# Designing a nanobody against a Hungatella MarR family regulator

The target is a DNA-binding transcriptional regulator of the MarR family from Hungatella, and the sequence used here may be one domain of it.

Target sequence: MYESNIIWLLKQLNISLDQYGREEMKDEDITPSQGWVLNYLFSCGEQAKYATDIHAESGISRAAISSILKGLKKGGYIEMRAVSGDDRKKGITLTAKAYRAREMIESVLKRQMERLCSGLSGEELELFTYTLNRMISNIKTDCVKEE

The site is mostly helical. One part includes target W36, N39, Y40, S43 and E57, with Q47 in a loop. The other sets the hydrophobic target residues L109 and M113 among charged ones, including E106, K110, E114 and E126.

The binder is a 126-residue nanobody, numbered sequentially rather than by an antibody scheme.

Starting design: QVQLVESGGGSVQAGGSLRLSCAASGNTSRLQTMGWFRQAPGKEREGVAALNRLWFFTYYADSVKGRFTVSLDNAKNTVYLQMNSLKPEDTALYYCAATTRYSQDSEIPEEDVDYWGQGTQVTVSA

Co-folded model of the target and the binder:
Amino acid sequence: MYESNIIWLLKQLNISLDQYGREEMKDEDITPSQGWVLNYLFSCGEQAKYATDIHAESGISRAAISSILKGLKKGGYIEMRAVSGDDRKKGITLTAKAYRAREMIESVLKRQMERLCSGLSGEELELFTYTLNRMISNIKTDCVKEE
Amino acid sequence: QVQLVESGGGSVQAGGSLRLSCAASGNTSRLQTMGWFRQAPGKEREGVAALNRLWFFTYYADSVKGRFTVSLDNAKNTVYLQMNSLKPEDTALYYCAATTRYSQDSEIPEEDVDYWGQGTQVTVSA
Repeated sequence: MYESNIIWLLKQLNISLDQYGREEMKDEDITPSQGWVLNYLFSCGEQAKYATDIHAESGISRAAISSILKGLKKGGYIEMRAVSGDDRKKGITLTAKAYRAREMIESVLKRQMERLCSGLSGEELELFTYTLNRMISNIKTDCVKEE
Repeated sequence: QVQLVESGGGSVQAGGSLRLSCAASGNTSRLQTMGWFRQAPGKEREGVAALNRLWFFTYYADSVKGRFTVSLDNAKNTVYLQMNSLKPEDTALYYCAATTRYSQDSEIPEEDVDYWGQGTQVTVSA
């Protein structure tokens, strides 16, 4: 019973976050997931980064990362260049458009977090985060496989 | 426990650049934000820059914004501070700092710092 409720609640939370993000960003040309990836890339400074690094950092599936990167490239936020000798490994670089949008992207993501966490104590958030990370670790250890 | 080890300090002339590194070791999985403080002679220690490890939100003190860049390599548990266009007033002992506390803002209040490095000296001559 608890497991069934938890899975449904997590799905419902994700759906609600997406709906909220679409409303907050209806005049923007990025999604919250795209914003997170851009912030990760900003955090890397001059380090060369690849889709595999985003997968390792986030645990997001390779298919979802490919979709996110395609949207960012189409939007003009990143460029992707093949590494010499390996067409499957493409380096990701941020564009001037991405840097101009950095503060706006961060502001939108911060507002989303403020809304999500409204009325929750620091202790509640720390315990929830700890528990959620343990659940993620349990599932990844047993079920994550490369396709 | 967590240990923080800074490197990259030194002496430069005004207008020069330095890059600081801080490697974290030990039980680092619970660290949420890493960053840099500095203490100039005769002054109180102040926050300089910080970066959240989950959402990668950044904080910069107004005095360094546009000149300093904080970055992170989570795989190496290392935070960096690239300092450009250095001024004599940037002379200070620079401390790496880390916290396990959740914060939506990446600014780390000094009282929330769980782990400190021993500091690395940066000296900028006129």

Its CDR2 loop lies across both parts of the site, with further contacts from CDR3 and framework residues 72 to 74. Every structure and binding outcome here is a computed prediction, with no measured affinity behind it. Each trial mutates the best design so far and is compared with it.

Trial 1. W55Y/F56W is predicted to be severely damaging. In the starting CDR2, W55 rests on target W36 and M113 and hydrogen-bonds through its backbone to target N39, while F56 lies against target W36, N39, Y40, S43 and E57. The mutant cannot be placed reliably on the target, although both positions remain aromatic. Ring size or shape may matter, but neither mutation can be blamed alone, and both are dropped.

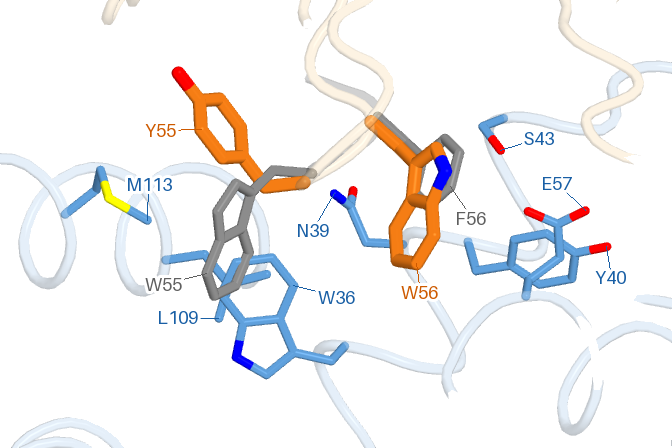
Binder W55Y/F56W near target W36, N39, Y40 and M113, with old side chains in gray, new ones in orange and target residues in blue. In every panel, a dashed line is a polar contact in that particular model; the text goes by what most predictions agree on, which may be fewer bonds.

Trial 2. F57Q/R101L gives a much poorer predicted binder. F57 in CDR2 sits against target E106, L109 and K110, whereas R101 in CDR3 only grazes target E126. No dependable model of the new complex emerges. Losing the well-packed ring is the likelier cause, though the paired change cannot establish that.

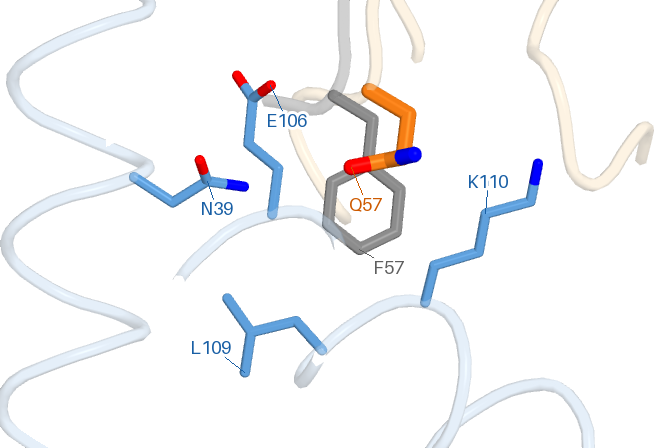
Binder F57Q with target N39, E106, L109 and K110.

Trial 3. F57N alone is predicted to be highly damaging. A short polar amide replaces the ring that covers target L109 and its neighbors, and the binding geometry becomes uncertain. Asparagine probably offers too little nonpolar surface for this patch.

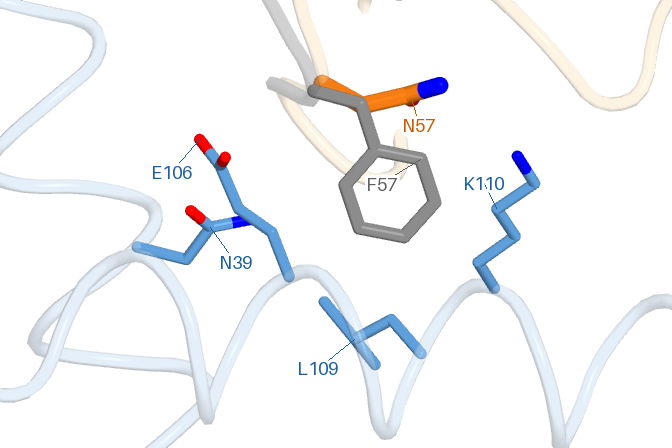
Binder F57N with target N39, E106, L109 and K110.

Trial 4. With F57R, the nanobody is again a far poorer predicted binder. Arginine could in principle pair with target E106, but it would also bring charge near target L109 and K110, and no convincing complex is found. The results for glutamine, asparagine and arginine together suggest that this patch prefers a hydrophobic partner. The starting design remains the best design so far.

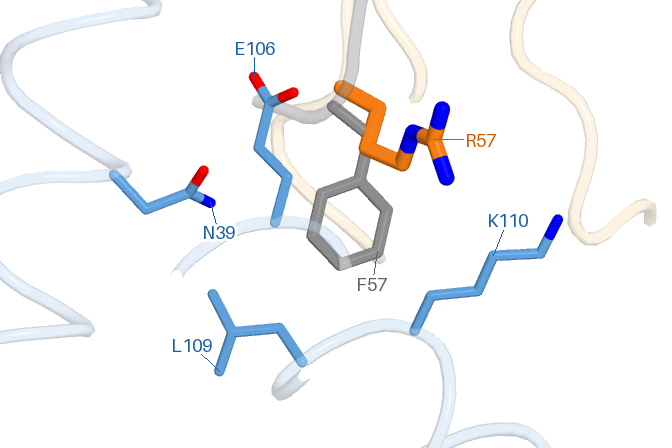
Binder F57R with target N39, E106, L109 and K110.

Trial 5. L31I/W55Y is predicted to be advantageous, and both mutations are carried forward. Binder Y55 keeps tryptophan's contacts with target W36 and M113 and the backbone hydrogen bond to target N39. Position 31 in CDR1 has no consistent target contact before or after, and binder L72 loses its backbone hydrogen bond to target Q47. These contacts neither explain the gain nor assign it to one mutation. Since tyrosine is acceptable here, F56W becomes the main suspect in trial 1.

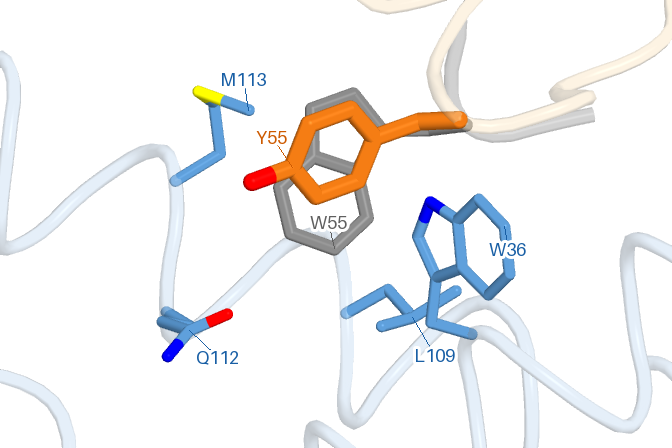
Binder W55Y beside target W36, L109, Q112 and M113.

Trial 6. R30F makes a poorer predicted binder and is not kept. In the best design so far, this CDR1 arginine leans on target Y130. Phenylalanine keeps that contact and reaches target N133 and R134, while binder Q104 picks up target K110. The added contacts do not account for the decline, which may reflect the loss of arginine's charge or polarity.

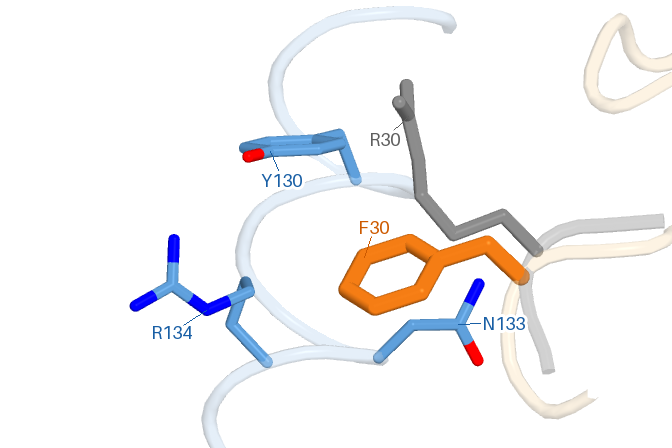
Binder R30F beside target Y130, N133 and R134.

Trial 7. R30F/Y55F is predicted to do severe damage. It replaces the arginine resting on target Y130 and removes the hydroxyl from the ring lying against target W36 and M113. The resulting complex is too uncertain for its contacts to be read. The drop is larger than with R30F alone, suggesting that Y55F adds a cost of its own.

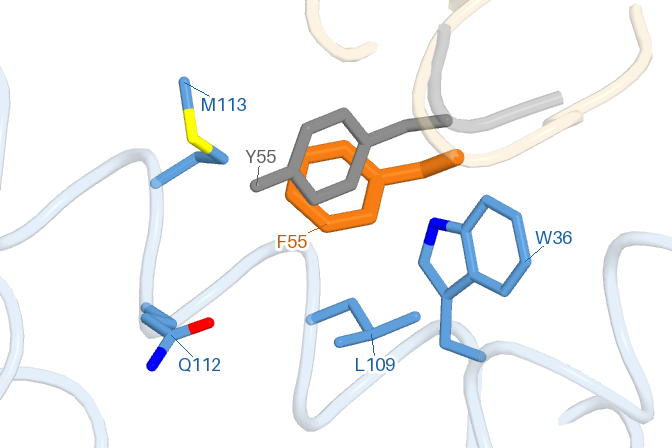
Binder Y55F with target W36, L109, Q112 and M113.

Trial 8. Y102R yields a better predicted binder and joins the best design so far. The CDR3 tyrosine only brushes target M113, and the arginine instead lightly touches target E126, whose opposite charge may suit it. Elsewhere, binder F57 gains contact with target W36, binder T58 adds a side-chain hydrogen bond to target E106, and binder L72 recovers its bond to target Q47. In exchange, binder R30 leaves target Y130, and target W36 loses its contact with binder F56 and its backbone hydrogen bond with binder L54. The benefit may therefore come partly from a resettling of the wider interface.

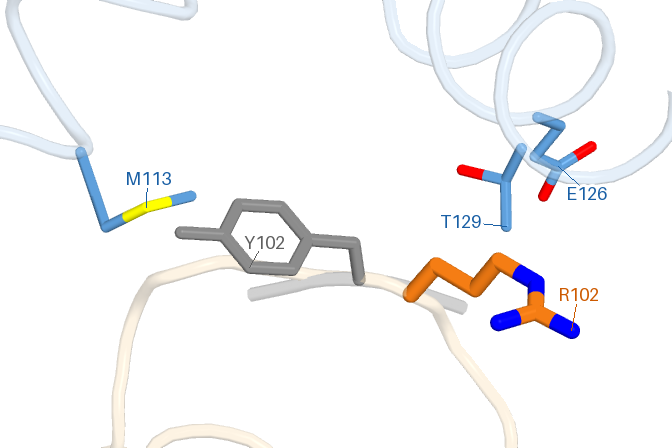
Binder Y102R with target M113, E126 and T129.

Trial 9. For F56I/S106Q, the predicted damage is large. Binder F56 spans target N39, Y40, S43 and E57, with a backbone hydrogen bond to N39, while S106 in CDR3 hardly reaches target K110. The mutant has no trustworthy placement. A branched isoleucine may be unable to cover the same surface as a flat ring, but its effect is not separated from that of S106Q.

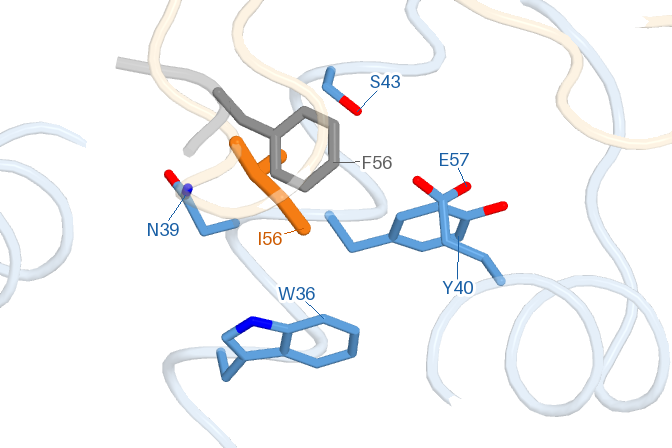
Binder F56I among target W36, N39, Y40, S43 and E57.

Trial 10. Y55F by itself is predicted to be damaging, so tyrosine stays. Phenylalanine retains the contact with target M113 and the backbone hydrogen bond to target N39, but loses target W36. Tryptophan and tyrosine both reach W36, which suggests that an aromatic side chain with a little more length or a polar group fits better here.

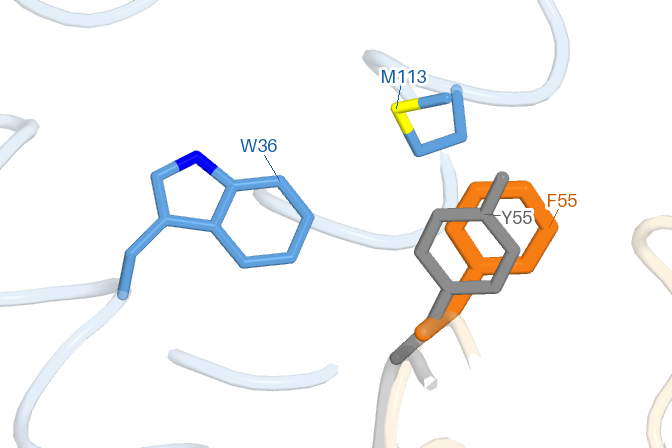
Binder Y55F next to target W36 and M113.

Trial 11. R53F produces a far poorer predicted binder. This CDR2 arginine makes only glancing contact with target E57, yet its replacement leaves no reliable binding arrangement. So slight a contact does not explain the result. Arginine may supply electrostatic attraction or help shape the loop.

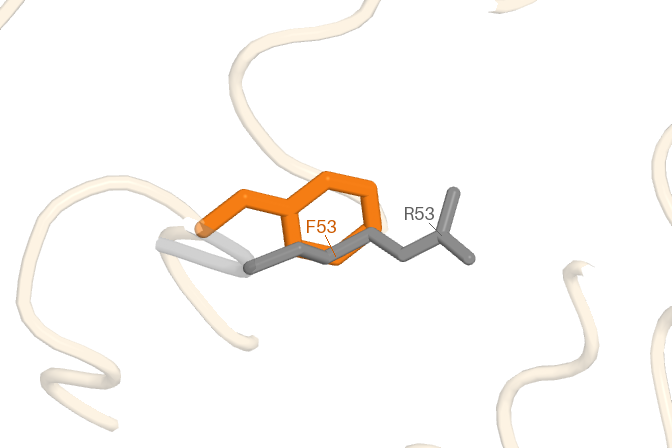
Binder R53F, with no target residue close enough to be drawn.

Trial 12. T58V is predicted to be strongly damaging. This CDR2 threonine hydrogen-bonds to target E106 through both backbone and side chain. Valine, similar in size but lacking the hydroxyl, makes neither bond and merely skims target R102, E106 and K110. Binder F57 also loses target W36, and binder L72 its bond to target Q47. Gains elsewhere, including renewed contacts of binder L54 and F56 with target W36, do not compensate. The hydroxyl probably helps anchor this stretch of CDR2.

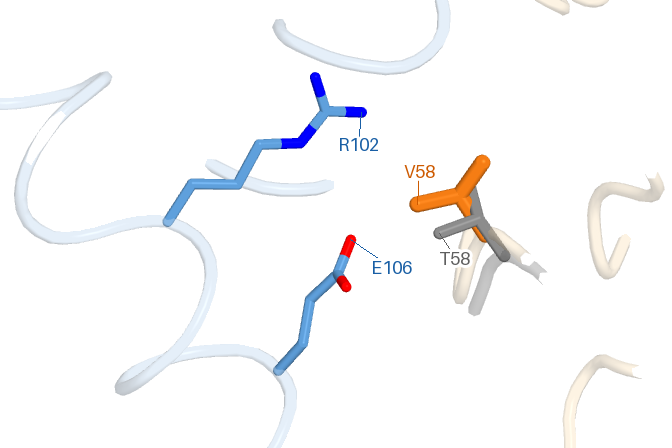
Binder T58V next to target R102 and E106.

Trial 13. L51N leaves a much poorer predicted binder. Leucine in CDR2 sits against target S43, which asparagine scarcely touches. Binder Y55 and F57 both lose target W36, although binder L54 and F56 regain it. Leucine's nonpolar bulk may help hold the loop so that its aromatic rings meet the target well.

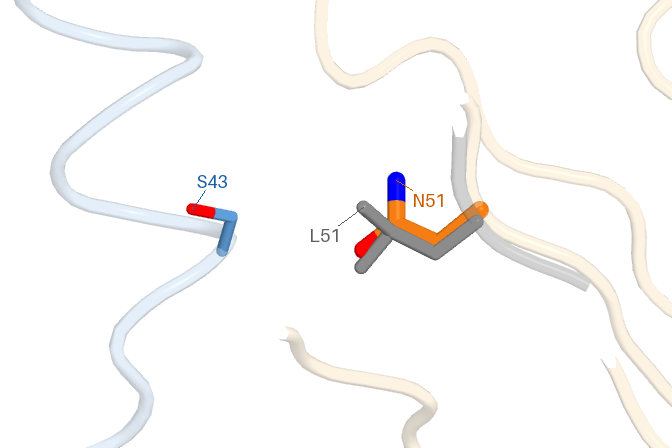
Binder L51N next to target S43.

Trial 14. Q104I is predicted to be advantageous and is kept. Glutamine at this CDR3 position contacts target M113, while isoleucine lies against both M113 and E114 of the target. A hydrophobic side chain plausibly makes a better match for methionine and the nonpolar stem of glutamate.

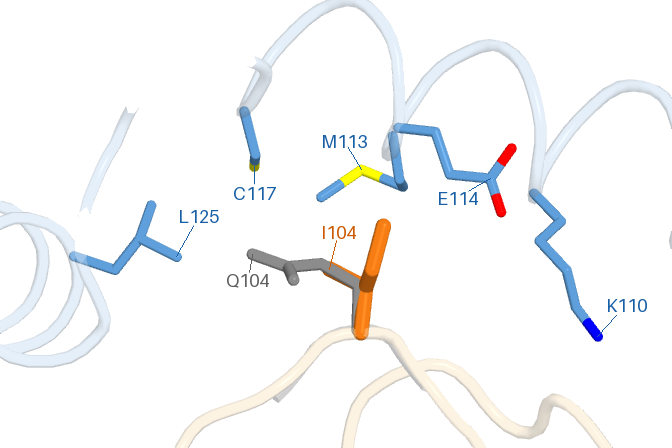
Binder Q104I among target K110, M113, E114, C117 and L125.

Trial 15. Y55D is a far poorer predicted binder and is discarded. The ring resting on target W36 and M113 gives way to a short, negatively charged side chain, and the complex can no longer be modelled with confidence. Aspartate probably both forfeits the packing and is costly to bury against these nonpolar residues.

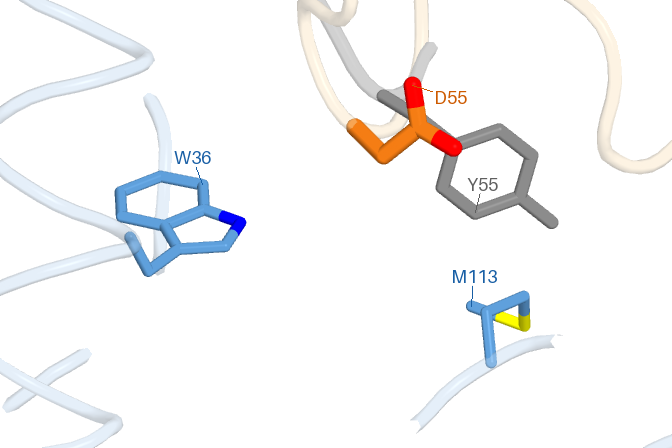
Binder Y55D next to target W36 and M113.

The overall best design is the one from trial 14, carrying L31I/W55Y/Y102R/Q104I. It is a far better predicted binder than the starting design, and its interface is modelled with confidence.

Final design: QVQLVESGGGSVQAGGSLRLSCAASGNTSRIQTMGWFRQAPGKEREGVAALNRLYFFTYYADSVKGRFTVSLDNAKNTVYLQMNSLKPEDTALYYCAATTRRSIDSEIPEEDVDYWGQGTQVTVSA

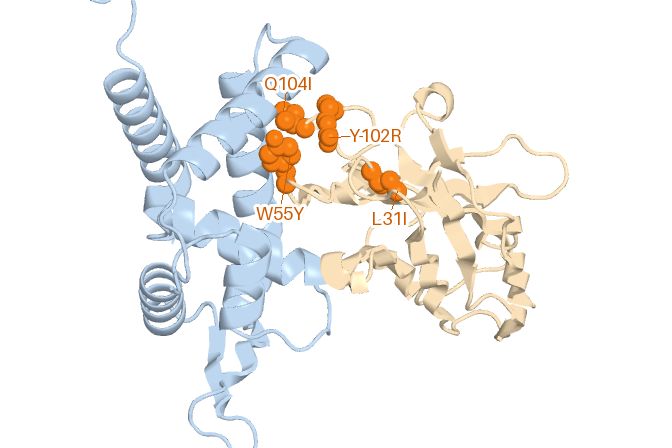
The whole final complex, with the target in pale blue, the binder in pale orange and the side chains of L31I/W55Y/Y102R/Q104I as orange spheres.

Against this target, the predictions favor an aromatic core in CDR2. Binder Y55 covers target W36 and M113, binder F56 covers target N39, Y40, S43 and E57, and binder F57 bridges target W36 and the helix running from E106 to M113. Around that core, they favor a nonpolar leucine at binder position 51, arginine at 53, and a threonine at 58 whose hydroxyl can bond to target E106. Binder framework residues L72, D73 and N74 add contacts with target S43, Q47 and E57, though no trial tests them.

At the edge of the interface, the predictions favor hydrophobic isoleucine at binder position 104 and arginine over the aromatic residues tried at 30 and 102. Both arginines meet target E126 in the final model, R30 through a salt bridge. Binder D105 remains close to the like-charged target E114, a possible but untested liability.

The predictions argue against polar or charged replacements for binder F57, aspartate or phenylalanine at 55, asparagine at 51, phenylalanine at 53, and removal of the hydroxyl at 58. They also lean against replacing binder F56 with tryptophan or isoleucine, although that evidence comes only from paired mutations.